The starting design is a 91-residue minibinder that sits against an arsenate reductase from Eubacteriales, pairing its first strand with a target strand and laying a long helix across the neighbouring surface. The structures and outcomes here all come from computation, and experiments might tell a different story.

The target's sequence is MNKKKVAFICVHNSCRSQIAEALGKHLASDIFESYSAGTETKPQINQDAVRIMKEIYGIDMEANGQHSKLITDIPDVDIAISMGCNVE

The binder starts as MDIFAKFKMIFFDDDGKIIEELEIFFDKNGEIDKEEIRKYYFKLDEEEREKIIEKNIKIFKYVVKIFKYFRDLMIALGKLSKVNLNEEFDD

Backbone model:
């Protein structure tokens, strides 16, 4: 299996990049392995994001095992995507 | 003016070495705006940049799909992240 690895990156890895990771896992699992990370962390994923993902798309990010983590906590990836949260 | 989202993408080779860094713009229909990429192409020649894009076009198609779903979440909440390029949702 030679699937590419894609990481979605923002500052705290608690909202936008977590949503992107989850959507990648549910929409593109045959295409790439989906990861997310931040340059900093938060104790938990944004709870509004968790709720809205469940309500609108039926995706439970916490059941997926998702949590805020550092770039050093994920495998080396083929593509890293900044979600614009690091830009001034 | 038709820009839906802007993403900075870093590409790595098999040894983990950075091959390229591109700034890619997506319109509201989810299409890549190749004209905007062209504005930054002086980092690599155009032919090399086109090869990276073509090699990964399927991945980009799904990234765009992901962000269309993301945008739809924000519309449902009465917010659109494209309107503010520096808007933070996880702060």
């Amino acid at each position: 299996m030679n699937k590419k690895k894609v990481a979605f990156i923002c500052v705290h890895n608690s909202c936008r990049s977590q949503i992107a990771e989850a959507l990648g896992k549910h929409l593109a699992s045959d295409i790439f392995e989906s990861y997310s990370a931040g340059t900093e962390t938060k104790p938990q994923i944004n709870q509004d994001a968790v709720r809205i993902m469940k309500e609108i798309y039926g995706i439970d990010m916490e059941a997926n095992g998702q949590h805020s983590k550092l770039i050093t906590d994920i495998p080396d990836v083929d593509i890293a995507i900044s979600m614009g949260c690091n830009v001034e | 003016m038709d820009i839906f989202a802007k993403f900075k993408m870093i590409f790595f080779d098999d040894d983990g070495k950075i091959i390229e860094e591109l700034e890619i713009f997506f319109d509201k229909n989810g299409e890549i705006d190749k004209e905007e990429i062209r504005k930054y192409y002086f980092k690599l020649d155009e032919e090399e940049r086109e090869k990276i894009i073509e090699k990964n076009i399927k991945i980009f198609k799904y990234v765009v799909k992901i962000f269309k779903y993301f945008r739809d979440l924000m519309i449902a909440l009465g917010k659109l992240s494209k309107v503010n390029l520096n808007e933070e949702f996880d702060d």

Along the strand, the binder's Lys8, Ile10 and Phe12 make backbone hydrogen bonds with the target's Ser82, Ala80 and Asp78. From the helix, Ile59, Tyr62, Ile66, Tyr69, Phe70 and Leu73 cover a largely hydrophobic stretch of the target. Every mutation is in the binder, and each candidate is compared with the parent, the best design so far.

The first candidate changes methionine 9 to isoleucine, and predicted affinity increases. Met9 rests on the target's Ile81, whereas Ile9 only grazes Ile79, Ala80 and Ile81, and the binder's Phe12 gains contact with Ile79. Isoleucine's preference for strands may matter more here than its own packing. This becomes the parent.

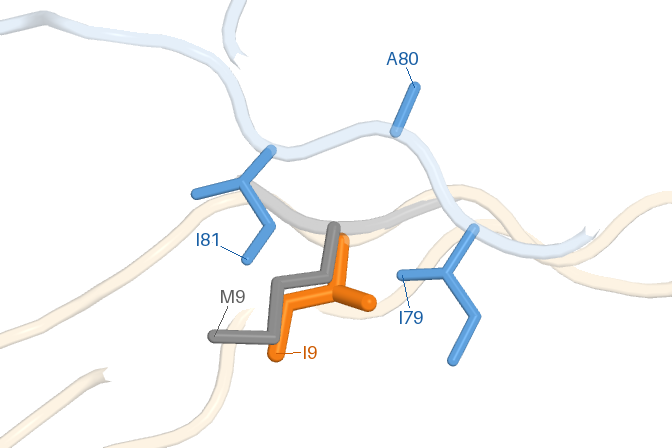
Methionine 9 to isoleucine beside the target's Ile79, Ala80 and Ile81, with the old side chain gray, the new one orange and target residues blue. Only one of the repeated predictions is pictured each time, with dashes for its possible hydrogen bonds; the text counts only contacts that most of the models share.

Next come phenylalanine 60 to tyrosine and phenylalanine 70 to methionine, and the modelled interface deteriorates sharply. In the helix, position 60 loses its light touch on the target's Ile79, while Met70 keeps Arg16 and Ile19 and adds Ala20 and Met83. The added contacts do not rescue the pair, and neither mutation can be singled out.

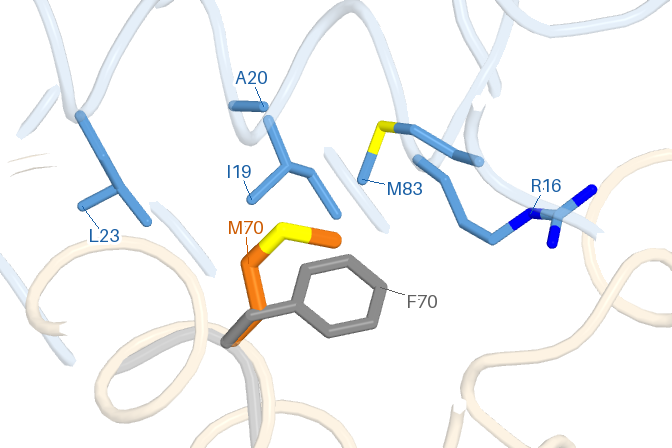
Phenylalanine 70 to methionine, with the target's Arg16, Ile19, Ala20, Leu23 and Met83.

Changing alanine 5 to glycine is predicted to be damaging. Ala5 brushes the target's Asn86 and Val87, but glycine finds no lasting contact and may loosen the strand. Backbone bonds from the binder's Phe4 and Lys6 to the target's Glu88 and Asn86 also disappear.

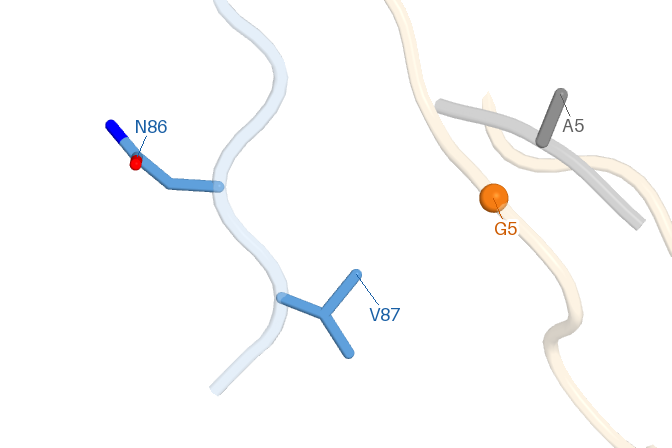
Alanine 5 to glycine near the target's Asn86 and Val87.

With phenylalanine 11 to leucine, predicted affinity decreases steeply. Both side chains lie against the target's Ile79, though the binder's Phe12 now loses that residue. Perhaps leucine cannot supply the flat surface that organizes this end of the strand.

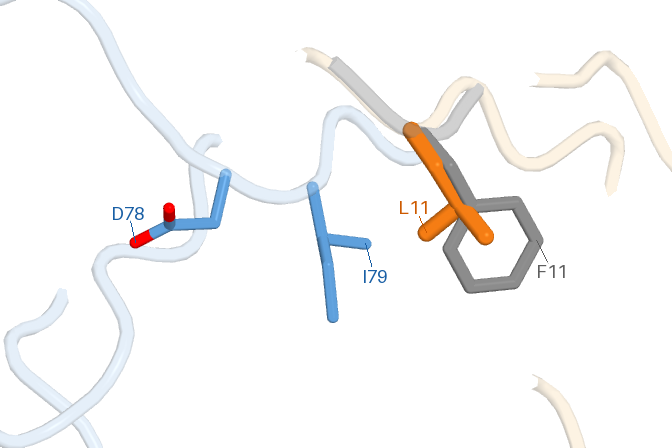
Phenylalanine 11 to leucine beside the target's Asp78 and Ile79.

Lysine 8 to tryptophan is predicted to be tolerated, and the parent stays. The bond to the target's Ser82 uses the backbone and survives the swap. The Phe4 and Lys6 bonds vanish here too, so their loss alone is a poor explanation for damage elsewhere.

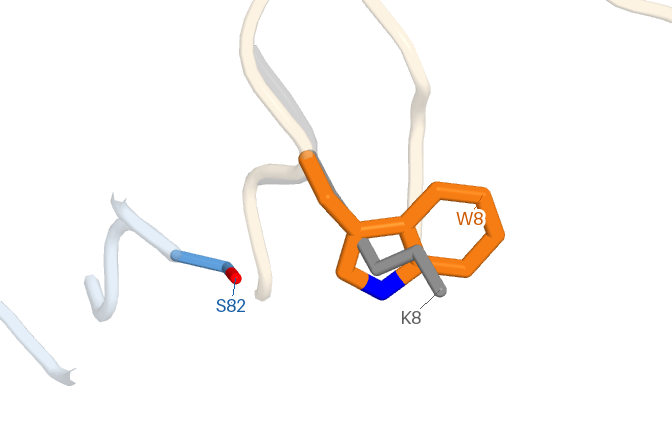
Lysine 8 to tryptophan next to the target's Ser82.

Turning phenylalanine 12 to arginine is predicted to be very damaging. The backbone bond to the target's Asp78 remains, but the ring's packing across Val77, Asp78, Ile79 and Ala80 is gone. A positive charge near the aspartate apparently cannot replace that hydrophobic cover.

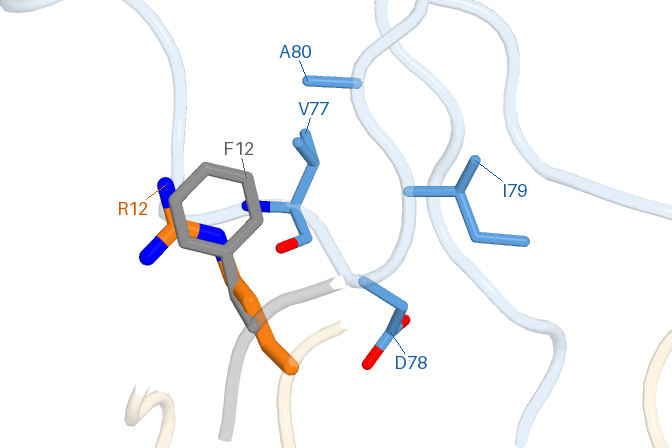
Phenylalanine 12 to arginine, with the target's Val77 through Ala80.

The following candidate takes alanine 5 to arginine, and predicted affinity decreases. Like glycine, arginine gives up the light contact with the target's Asn86 and Val87, suggesting that a small methyl group suits this spot.

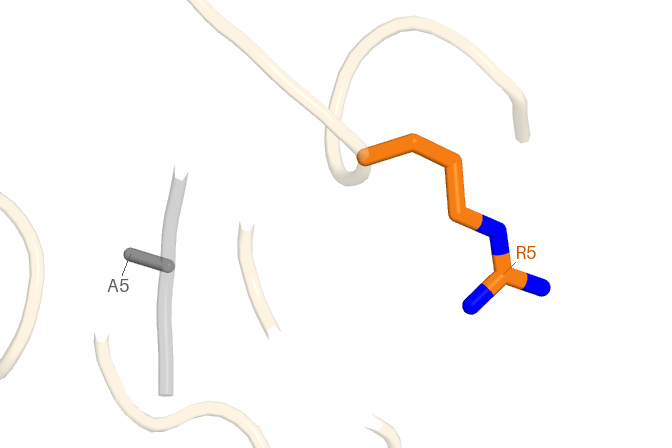
Alanine 5 to arginine, with the old binder laid onto the new pose and no target residue close enough to draw.

For phenylalanine 11 to valine, the modelled interface deteriorates badly. Where the ring leans on the target's Ile79, valine only skims Asp78 and Ile79. It favors strands but is probably too short.

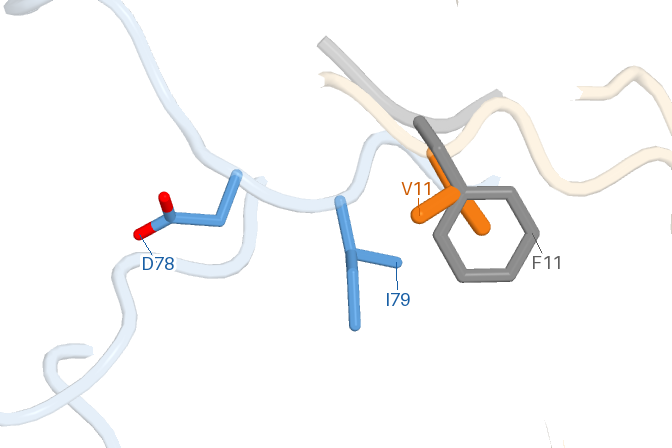
Phenylalanine 11 to valine by the target's Asp78 and Ile79.

Phenylalanine 11 to tryptophan is predicted to be highly damaging. The larger ring still meets the target's Ile79, but the binder's Asn56 no longer does. Taken with leucine and valine, this suggests a site that needs phenylalanine's particular shape.

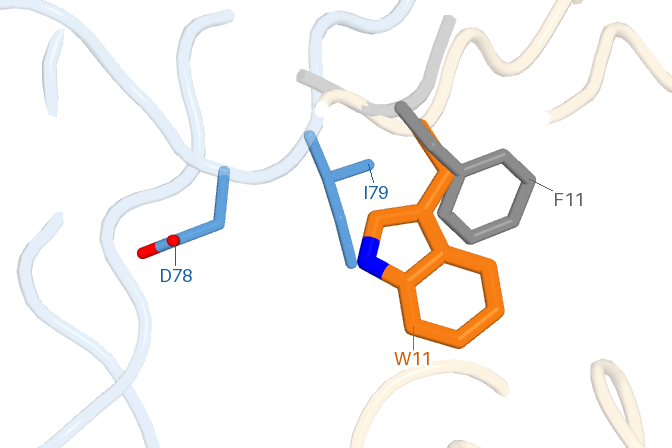
Phenylalanine 11 to tryptophan against the target's Asp78 and Ile79.

Now lysine 8 to arginine comes with serine 81 to tyrosine, and the modelled interface improves. Arg8 keeps the backbone bond to the target's Ser82. On the helix, Ser81 has no regular partner, whereas Tyr81 hydrogen-bonds to the target's Asn46 and Asp48 and packs against Asp48. A long side chain with a hydroxyl tip plausibly suits this polar edge, although it is not tested alone. Both mutations join the parent.

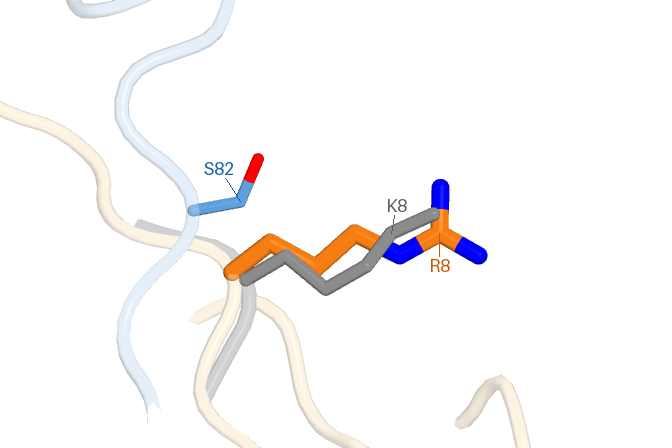
Lysine 8 to arginine beside the target's Ser82.

Pairing asparagine 56 to arginine with leucine 80 to methionine brings a large decrease in predicted affinity. In the helix, position 56 lets go of the target's Ile79, and position 80 moves from Asp48 to Arg51 and Ile52. Either shift could be responsible.

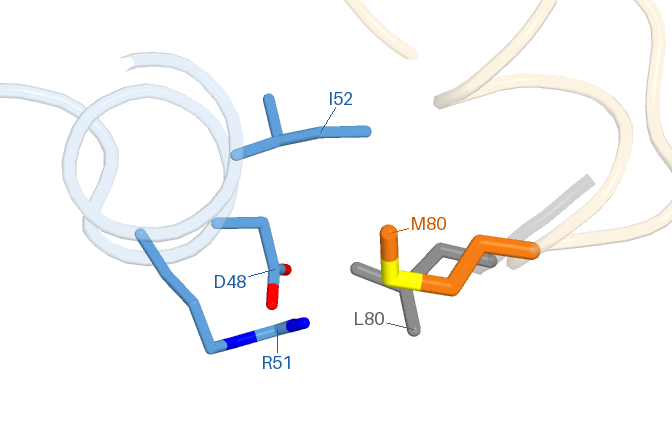
Leucine 80 to methionine among the target's Asp48, Arg51 and Ile52.

Lysine 6 to glutamate, together with lysine 55 to tryptophan, is predicted to be severely damaging. Position 6 trades its bond and packing with the target's Asn86 for a backbone bond to Gly84. Trp55 replaces a like-charge encounter with packing on the target's Lys4, but the binder's Asn56 and Lys58 lose Ile79 and Ile31. The rearrangement may outweigh any relief from repulsion.

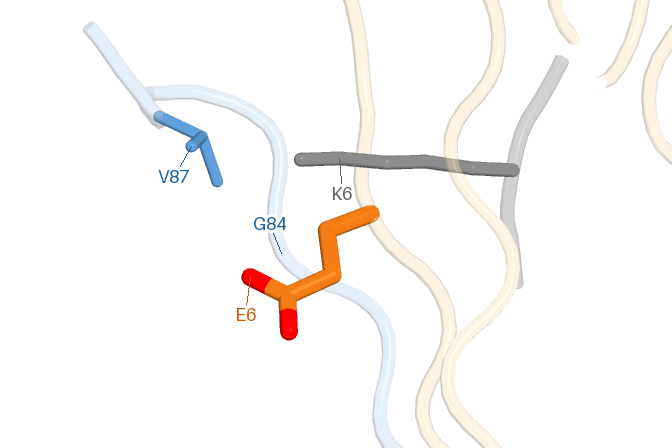
Lysine 6 to glutamate near the target's Gly84 and Val87, with the old binder laid onto the new pose.

Phenylalanine 67 to tyrosine leaves predicted affinity about the same and is not kept. This helix position gains a hydrogen bond to the backbone of the target's Asn86 but stops packing on Val87, which may amount to an even trade.

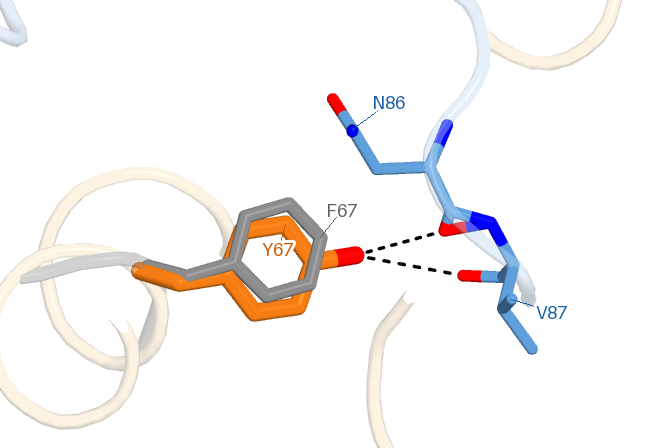
Phenylalanine 67 to tyrosine, with the target's Asn86 and Val87.

When phenylalanine 7 to tyrosine accompanies tyrosine 69 to alanine, the modelled interface deteriorates greatly. Tyr7 holds the target's Ile81 but loses Asn86. Tyr69 covers Leu23, Leu27 and Tyr57, while alanine merely grazes Leu23 and Tyr57. Uncovering that hydrophobic patch is a plausible cost, though the two effects are not separated.

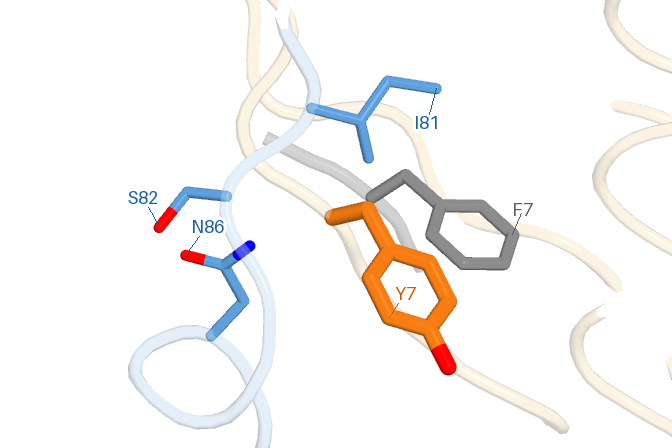
Phenylalanine 7 to tyrosine near the target's Ile81, Ser82 and Asn86.

Arginine 8 to methionine is predicted to be tolerated, without displacing the parent. Methionine retains the backbone bond to the target's Ser82 and adds some packing there. A positive charge seems dispensable.

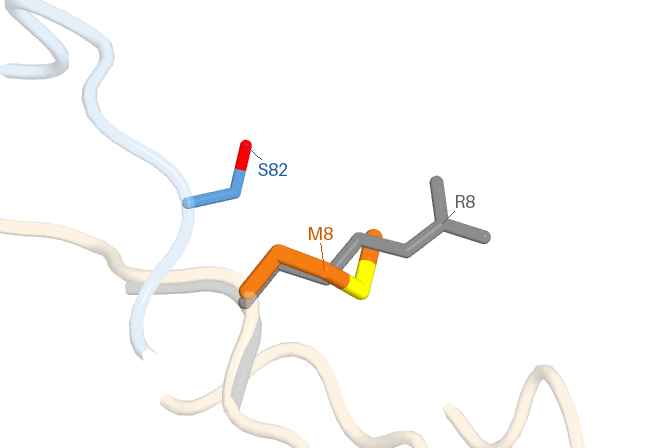
Arginine 8 to methionine alongside the target's Ser82.

Combine arginine 8 to methionine with isoleucine 59 to valine, and predicted affinity decreases. Met8 behaves as before, while Val59 keeps the target's Lys4 and Phe32 but misses Ile79. Since Met8 alone is neutral, the shorter helix side chain is the likely cause.

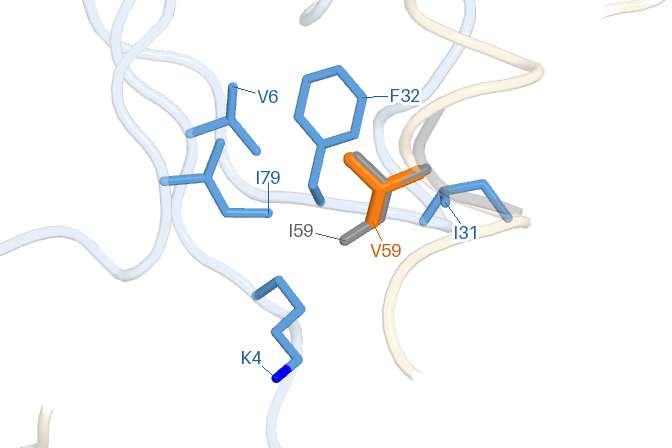
Isoleucine 59 to valine among the target's Lys4, Val6, Ile31, Phe32 and Ile79.

Isoleucine 10 to histidine plus asparagine 56 to aspartate is predicted to be strongly damaging. His10 preserves the backbone bond to the target's Ala80, and Asp56 swaps packing on Ile79 for a salt bridge with Lys4. Lost packing or a more polar strand could account for the result.

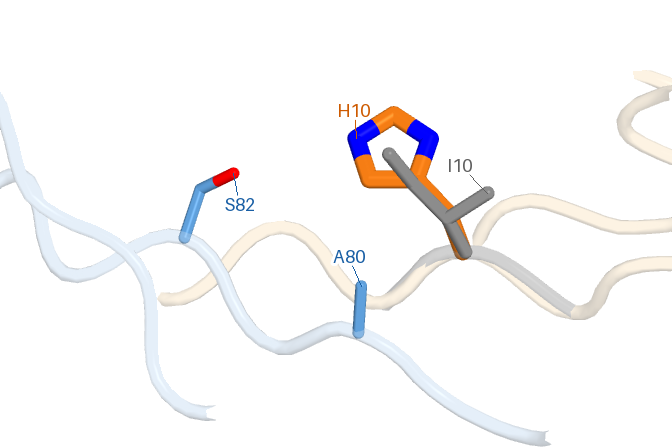
Isoleucine 10 to histidine beside the target's Ala80 and Ser82.

The best design overall carries methionine 9 to isoleucine, lysine 8 to arginine and serine 81 to tyrosine. It is predicted to bind far better than the start, with a confidently modelled interface.

Its sequence is MDIFAKFRIIFFDDDGKIIEELEIFFDKNGEIDKEEIRKYYFKLDEEEREKIIEKNIKIFKYVVKIFKYFRDLMIALGKLYKVNLNEEFDD

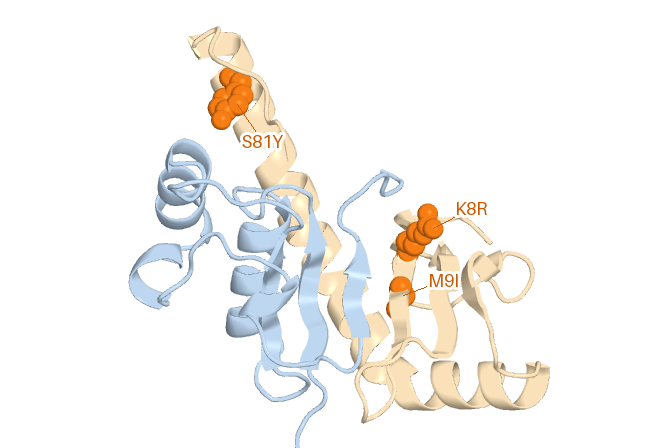
The final complex, with the target pale blue, the binder pale orange and side chains that differ from the start as orange spheres.

For this target, the predictions favor a binder strand whose positions 8, 10 and 12 pair with the target's Ser82, Ala80 and Asp78. That strand does best with alanine at 5, isoleucine at 9 and phenylalanine at 11 and 12, while position 8 accepts varied long side chains. On the helix, they favor Ile59 reaching the target's Ile79 and Phe32, and either phenylalanine or tyrosine at 67. Tyr62, Ile66, Tyr69, Phe70 and Leu73 supply broad hydrophobic cover, and Tyr81 probably helps by bonding to the target's Asn46 and Asp48. The predictions discourage resizing Phe11, shortening Ile59, and giving up packing around the target's Ile79 in exchange for a charge.